A tyrosine projecting from a helix, with a run of glutamates farther along and a set of strands alongside, marks the site considered here on the DksA C4-type domain-containing protein of Comamonas aquatica. The binder is an antibody Fv. All structures are models, and all effects on binding are computed estimates that no experiment has checked.

Target sequence: MSAPLHPLLEDVQLECRNGWYNIVRVLCEQLQDQADRFGAPEPKVLEVKEKYGTLHFYANQCSQTQYALIELAEELSAHTCEVCGKAATLRRFGWLQTLCEEHAEDAGTC

Starting design: VH: EVQLVESGGGLVQPGGSLRLSCAASGFSVYKKGVHWVRQAPGKGLEWVAVIKPSELLTAYADSVKGRFTISADTSKNTAYLQMNSLRAEDTAVYYCARDLYSSNGGIAYWGQGTLVTVSS VL: DIQMTQSPSSLSASVGDRVTITCRASQDIKFHLAWYQQKPGKAPKLLIYSADELQSGVPSRFSGSGSGTDFTLTISSLQPEDFATYYCQQYDDYPWTFGQGTKVEIK

Structure prediction before any mutation:
Amino acid sequence: MSAPLHPLLEDVQLECRNGWYNIVRVLCEQLQDQADRFGAPEPKVLEVKEKYGTLHFYANQCSQTQYALIELAEELSAHTCEVCGKAATLRRFGWLQTLCEEHAEDAGTC
Amino acid sequence: EVQLVESGGGLVQPGGSLRLSCAASGFSVYKKGVHWVRQAPGKGLEWVAVIKPSELLTAYADSVKGRFTISADTSKNTAYLQMNSLRAEDTAVYYCARDLYSSNGGIAYWGQGTLVTVSS
Amino acid sequence: DIQMTQSPSSLSASVGDRVTITCRASQDIKFHLAWYQQKPGKAPKLLIYSADELQSGVPSRFSGSGSGTDFTLTISSLQPEDFATYYCQQYDDYPWTFGQGTKVEIK
């Protein structure tokens, strides 16, 4: 059994594709750093998923700074291929997806 | 300081059109987007539409789909609600609004509201 | 679409009373629930988000609880300024939807 991307995600199922895993991991590291070094609350992560082509990272018990970090990560996902993590754009194929050129061609042939 | 100011409300006949404006300050409409929420006289709140330009996202309540179009002019930091084929049940105070933390909050910032009356 | 049902539709209470309002979602919305207070002629005011997180500037007598489909707003000791209409609202999926409201009146 593999370890979670970060201890903050121990009880959370990631409902997104692998292309955003680095965004999620780095976000969790920064949320924890705010708690460890800057007196922010210990965040409680509730749900992590793809929705309408972008990352949705739901948490409570966060400072204003921690919520700003979450918003940055969610915005970065709009420019990051949800499949592979390469540079990407939001695209509409019946619903919104953020895909690089290569993976957009695969989705478009469906 | 986040502020939202609606304008463009008024009296219109059924079948008519009206465009509401929402001038925003203290945040980027491009990044954060805008919601419209309405309240008919003596009634509860009804969410109407959202635009989040950076996410290419628009969504509408079923009651207004096909008749209302939400849009934004990000250079003016302003959102619009184009209302066509208006009906008596569209009579309401219309609020423009912004969520608190995107995915992690409800609607924290509200304008003062603008009244739309649809009556012959 | 996710339906939100509040109970009761109205209630009468005295200053100092404990008030409880419930909200039920037609499907699992996790913690994606907000509570609002609205006074006549005013825009709604956000009280609670994420089911139990108190918004900045909201008195600690307000609290929220629940997850999934059943949620509760509690006012531990009603104050004169708390006589208003309260709405729950889900933000789990579009279209976002509100409950029909609960009017809290002075007894």

Binder residues carry the prefix H: (heavy chain) or L: (light chain), target residues carry none, and numbering is sequential along each chain. At the outset, CDR-H3 lies against Y58 and Y67, CDR-H1 faces E71 and E75, and CDR-H2 reaches Y52 and L90, while the light chain meets the strands and adjoining loops. Each candidate is compared with its parent, the best design up to that point.

In terms of predicted binding, D to V at position L:93 is a large step backward from the parent. The CDR-L3 aspartate hydrogen-bonds to Y52, which valine's side chain cannot do. The candidate has no reliable modeled pose, so the loss of this bond is only a plausible cause.

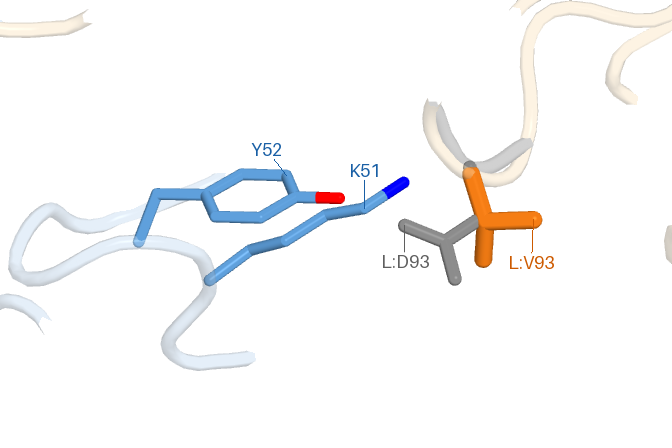
D to V at L:93, laid onto the parent's pose near K51 and Y52, with the old side chain gray, the new one orange and target residues blue. Throughout, dashed lines are the polar contacts of just the one model drawn; the text counts only contacts that most of the models share.

Once Y to F at position L:49 is introduced, the modeled interaction strengthens. This framework tyrosine only grazes Y67, whereas phenylalanine packs against it, perhaps because the ring can settle closer without its hydroxyl. Elsewhere, H:L56 gains contact with L96 and H:S102 forms a hydrogen bond to E71. The candidate becomes the parent.

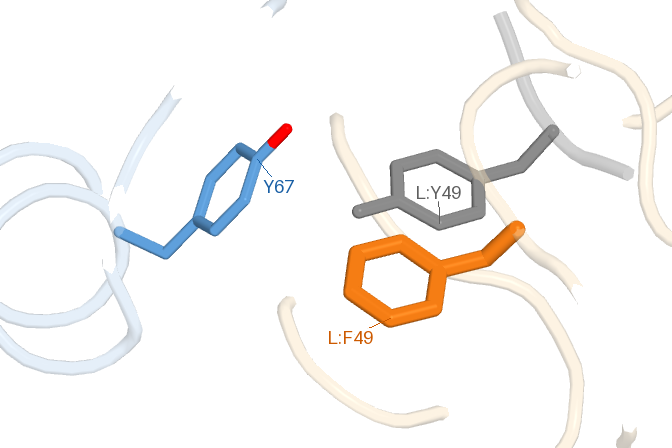
Y to F at L:49, shown with Y67.

With S to F at position L:50, affinity is predicted to decrease. The CDR-L2 serine lightly brushes A59, N60 and Y67, while phenylalanine presses against L46, Y58, A59 and N60. The added contact brings no benefit, which may mean that the ring crowds the strands. Serine stays.

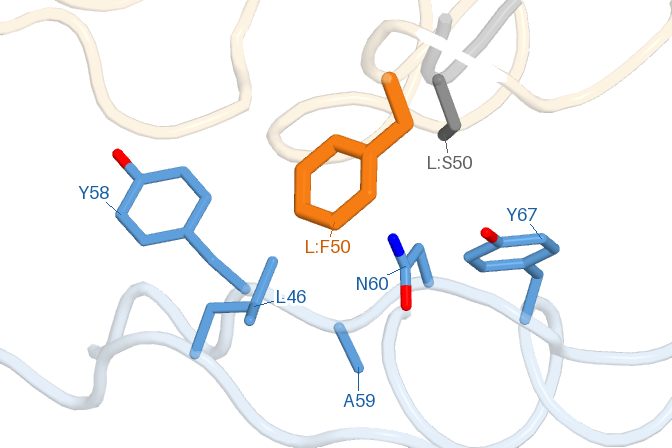
S to F at L:50, shown with L46, Y58, A59, N60 and Y67.

For computed binding, S to D at position L:50 is a major setback, and no dependable pose emerges. Aspartate would place a charge beside the uncharged A59, N60 and Y67, where shedding its water could be costly. Together with the phenylalanine result, this suggests a position suited to a small, neutral residue.

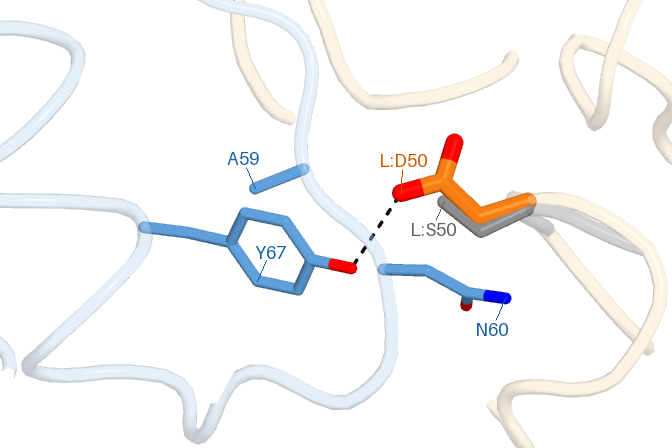
S to D at L:50, shown with A59, N60 and Y67.

Once E to F at position H:55 and E to D at position L:53 are introduced together, the predicted interaction grows stronger. In CDR-H2, a glutamate that skims Y52, T54, L90 and L96 gives way to a ring that packs on T54, E75 and A78, also removing a negative charge near an acidic helix. In CDR-L2, the shorter aspartate keeps the hydrogen bonds to Y67 and the Q61 backbone and adds one to the Q61 side chain. L:D52 gains a bond to N60, and H:S103 loses its bond to H56. The contributions of the mutations cannot be separated, and both pass into the new parent.

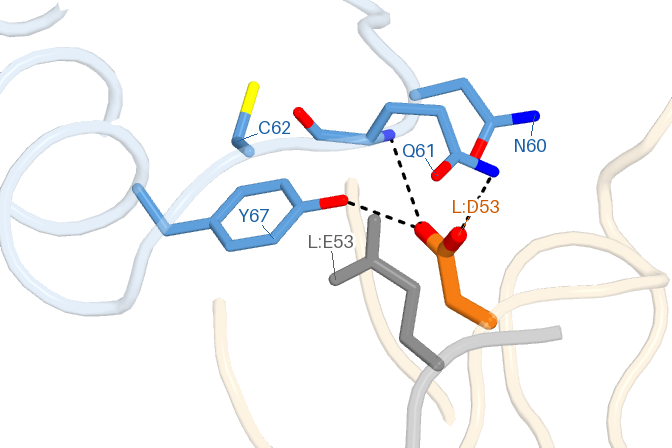
E to D at L:53, shown with N60, Q61 and Y67.

In the event of D to N at position L:53, affinity is expected to stay about the same. Asparagine gives up the hydrogen bonds to Q61 and Y67 and makes one to N60, while the H:S102 backbone bonds to E71. These neutral polar partners apparently do not require a charge at L:53. The parent keeps its aspartate.

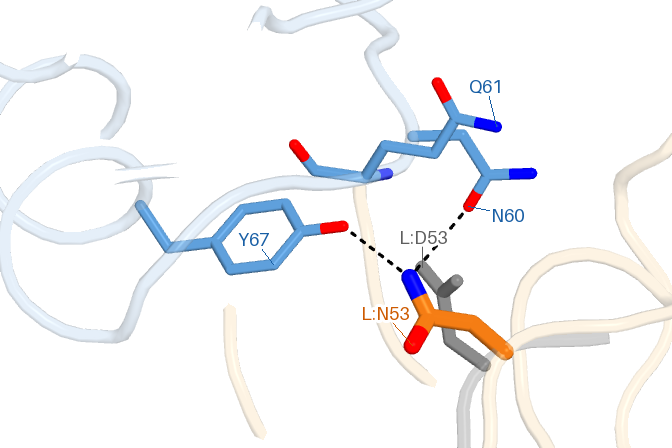
D to N at L:53, shown with N60, Q61 and Y67.

In terms of modeled binding, S to P at position H:103 falls far below the parent. This CDR-H3 serine sits against Y58 and hydrogen-bonds to E74. Proline lacks the hydroxyl and constrains the loop backbone, either of which could explain why the candidate finds no convincing pose.

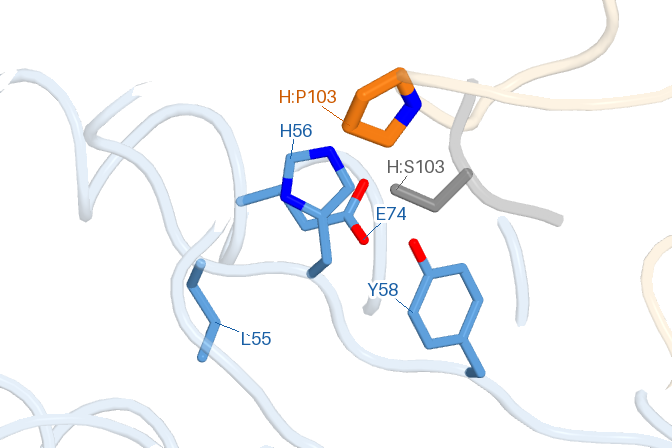
S to P at H:103, laid onto the parent's pose near H56, Y58 and E74.

After S to V at position H:102, the computed interaction persists essentially unaltered. Serine hydrogen-bonds to E71, whereas valine bonds to it through the backbone and packs against it, and H:F55 loses contact with A78. The hydroxyl therefore seems dispensable here, although the mutation offers no advantage and is not kept.

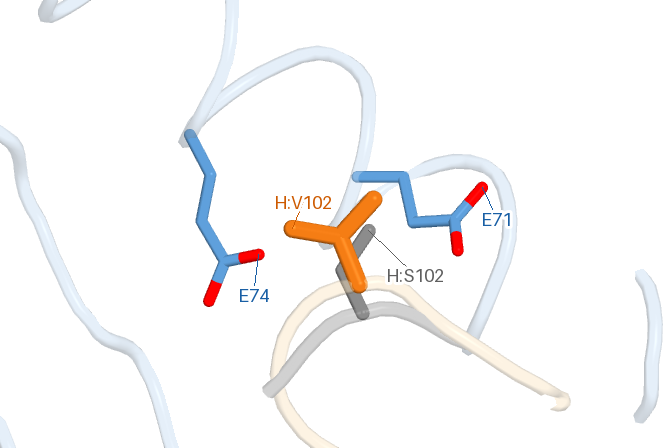
S to V at H:102, shown with E71 and E74.

With L to R at position H:56, predicted affinity drops. Leucine packs on L90 and L96, and a backbone hydrogen bond links it to R92. Arginine retains only the L90 contact. H:S102 also loses its bond to E71, although L:Y94 gains a backbone bond to Y52. A long, positive side chain probably suits this nonpolar patch poorly, especially with R92 nearby, and leucine remains.

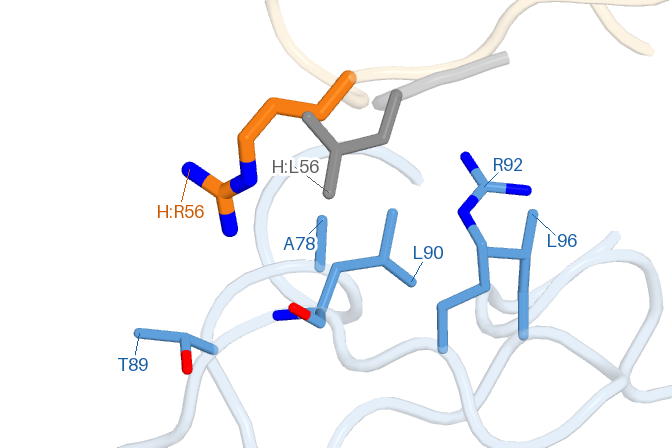
L to R at H:56, shown with L90, R92 and L96.

As regards predicted binding, F to N at position L:31 is neither a clear gain nor a clear loss. The CDR-L1 phenylalanine contacts L46 and Y58, and asparagine reaches only L46. L:K30 comes away from E47, while H:Y101 gains contact with E71. The ring at L:31 appears to contribute little, and the parent is unchanged.

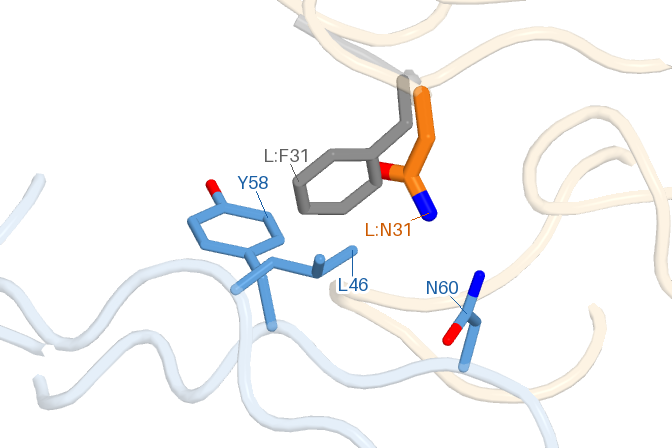
F to N at L:31, shown with L46, Y58 and N60.

Once Y to L at position H:101 is introduced, the modeled interaction weakens. The CDR-H3 tyrosine packs on Y67. Leucine touches both Y67 and E71, and H:S102 loses its hydrogen bond to E71. An aromatic ring may be a better partner for Y67 than a branched aliphatic group, and tyrosine is retained.

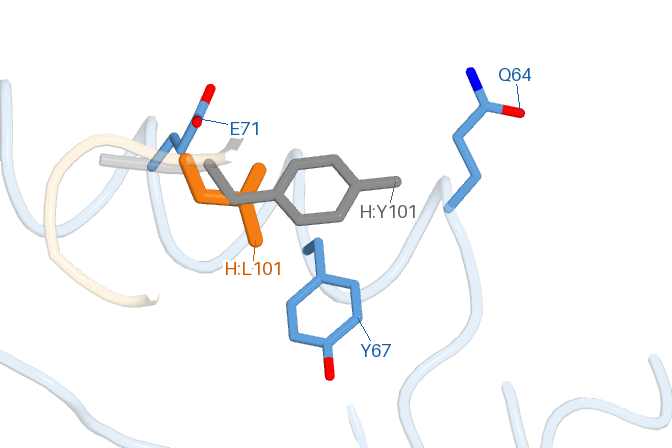
Y to L at H:101, shown with Q64, Y67 and E71.

In the event of S to Y at position H:54, affinity is expected to increase. The CDR-H2 serine makes only marginal contact with L90. Tyrosine reaches the helix, packs on E75, and hydrogen-bonds to H79 and the E75 backbone, while H:K31 forms a salt bridge with E75. These additions seem to outweigh the loss of the H:F55 contact with A78 and the H:S102 bond to E71. This candidate is the new parent.

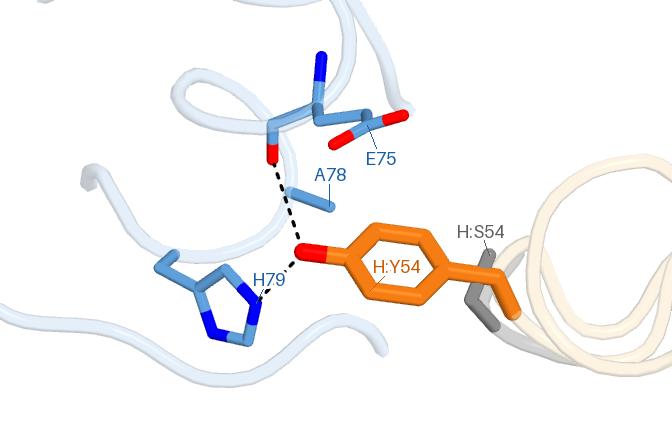
S to Y at H:54, shown with E75, A78 and H79.

In terms of computed binding, F to I at position H:55 is a long step backward. Phenylalanine spans T54 on a strand and E75 on the helix, but isoleucine touches only T54. H:L56 also loses contact with L96, and L:F31 with Y58. Hydrophobicity alone appears insufficient, and the reach and flat shape of the ring probably matter.

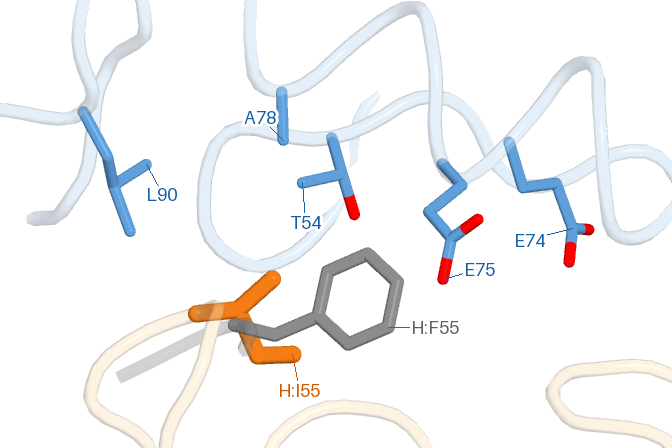
F to I at H:55, shown with T54, E74, E75 and A78.

After S to I at position H:103, the predicted interaction weakens severely, and the candidate cannot be placed reliably on the target. Isoleucine cannot reproduce serine's hydrogen bond to E74, and its branched bulk may not fit beside Y58.

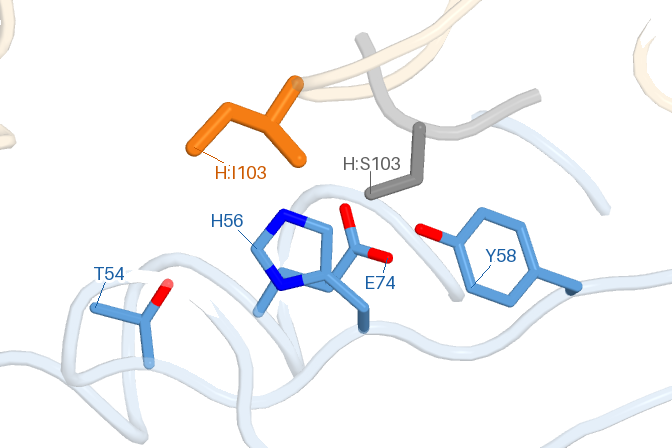
S to I at H:103, laid onto the parent's pose near H56, Y58 and E74.

When S to P at position H:103 is tried on the present parent, affinity is again predicted to fall sharply. No trustworthy pose is found. Even with H:Y54 in place, the design seems to depend on the serine that contacts Y58 and E74.

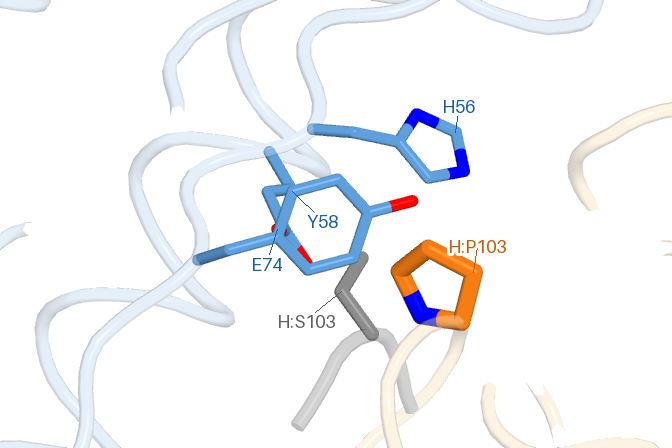
S to P at H:103, laid onto the present parent's pose near H56, Y58 and E74.

For modeled binding, the pairing of L to Y at position H:56 with S to T at position H:103 is a heavy loss, leaving no credible pose. Tyrosine puts a larger ring where leucine meets L90 and L96. Threonine retains a hydroxyl that could serve E74 but adds a methyl group near Y58. Either could disturb the fit, so neither can be blamed individually, and neither is kept.

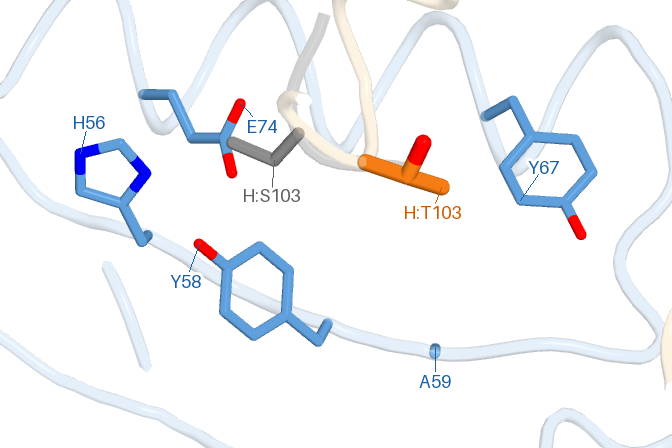
S to T at H:103, shown with H56, Y58 and E74.

Once Y to D at position H:101 is introduced, the computed interaction becomes much weaker. Packing on Y67 is replaced by a negative charge close to E71. H:N104 loses its hydrogen bonds to the F57 and A59 backbone, and L:F49 loses contact with Y67, although H:S103 picks up a bond to the F57 backbone. Charge repulsion probably compounds the loss of the ring, which would explain a larger penalty than with leucine.

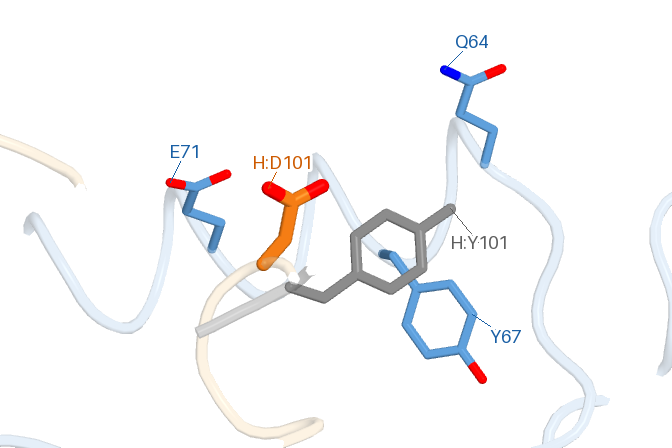
Y to D at H:101, shown with Q64, Y67 and E71.

With L to I at position H:57, affinity is predicted to rise. Both isomers pack on Y52 from CDR-H2, so the contacts do not explain the gain. The mutation is carried forward.

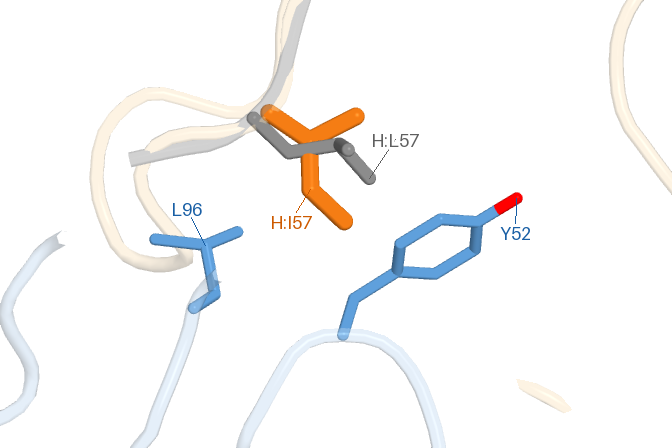
L to I at H:57, shown with Y52 and L96.

This candidate is the best design overall. It carries H:Y54, H:F55, H:I57, L:F49 and L:D53, has a confidently modeled interface, and is predicted to bind far better than the starting design.

Final design: VH: EVQLVESGGGLVQPGGSLRLSCAASGFSVYKKGVHWVRQAPGKGLEWVAVIKPYFLITAYADSVKGRFTISADTSKNTAYLQMNSLRAEDTAVYYCARDLYSSNGGIAYWGQGTLVTVSS VL: DIQMTQSPSSLSASVGDRVTITCRASQDIKFHLAWYQQKPGKAPKLLIFSADDLQSGVPSRFSGSGSGTDFTLTISSLQPEDFATYYCQQYDDYPWTFGQGTKVEIK

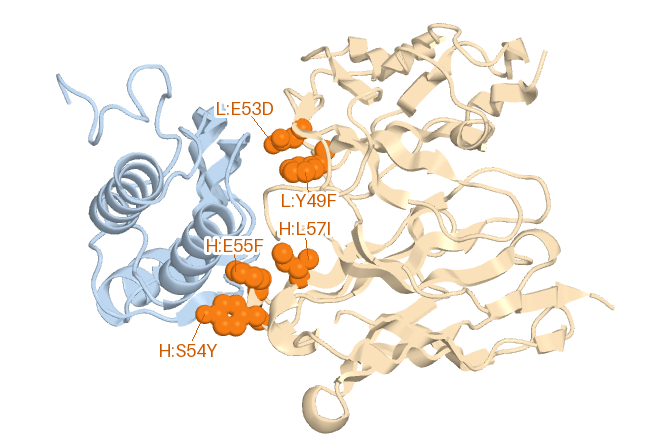
The final complex, with the target pale blue, the binder pale orange and the side chains that differ from the start as orange spheres.

For this target, the predictions favor aromatic rings around Y67, supplied by H:Y101 and L:F49, together with a serine at H:103 that fits against Y58 and bonds to E74. Beside it, H:N104 bonds to the F57 and A59 backbone, and the lysines H:K31 and H:K32 pair with E75 and E71, although these three binder positions remain unvaried. In CDR-H2, the preferred residues are a tyrosine at H:54 reaching E75 and H79, a phenylalanine at H:55 spanning T54 and E75, a leucine at H:56 against L90 and L96, and an isoleucine at H:57 against Y52. In the light chain, the models favor a small, neutral residue at L:50, a short polar one at L:53, and the aspartate at L:93 that bonds to Y52. L:31 and H:102 appear more tolerant. The predictions argue against a negative charge at H:101 or L:50, arginine at H:56, an aliphatic replacement for the rings at H:55 or H:101, and bulky or rigid substitutes for the serines at L:50 and H:103.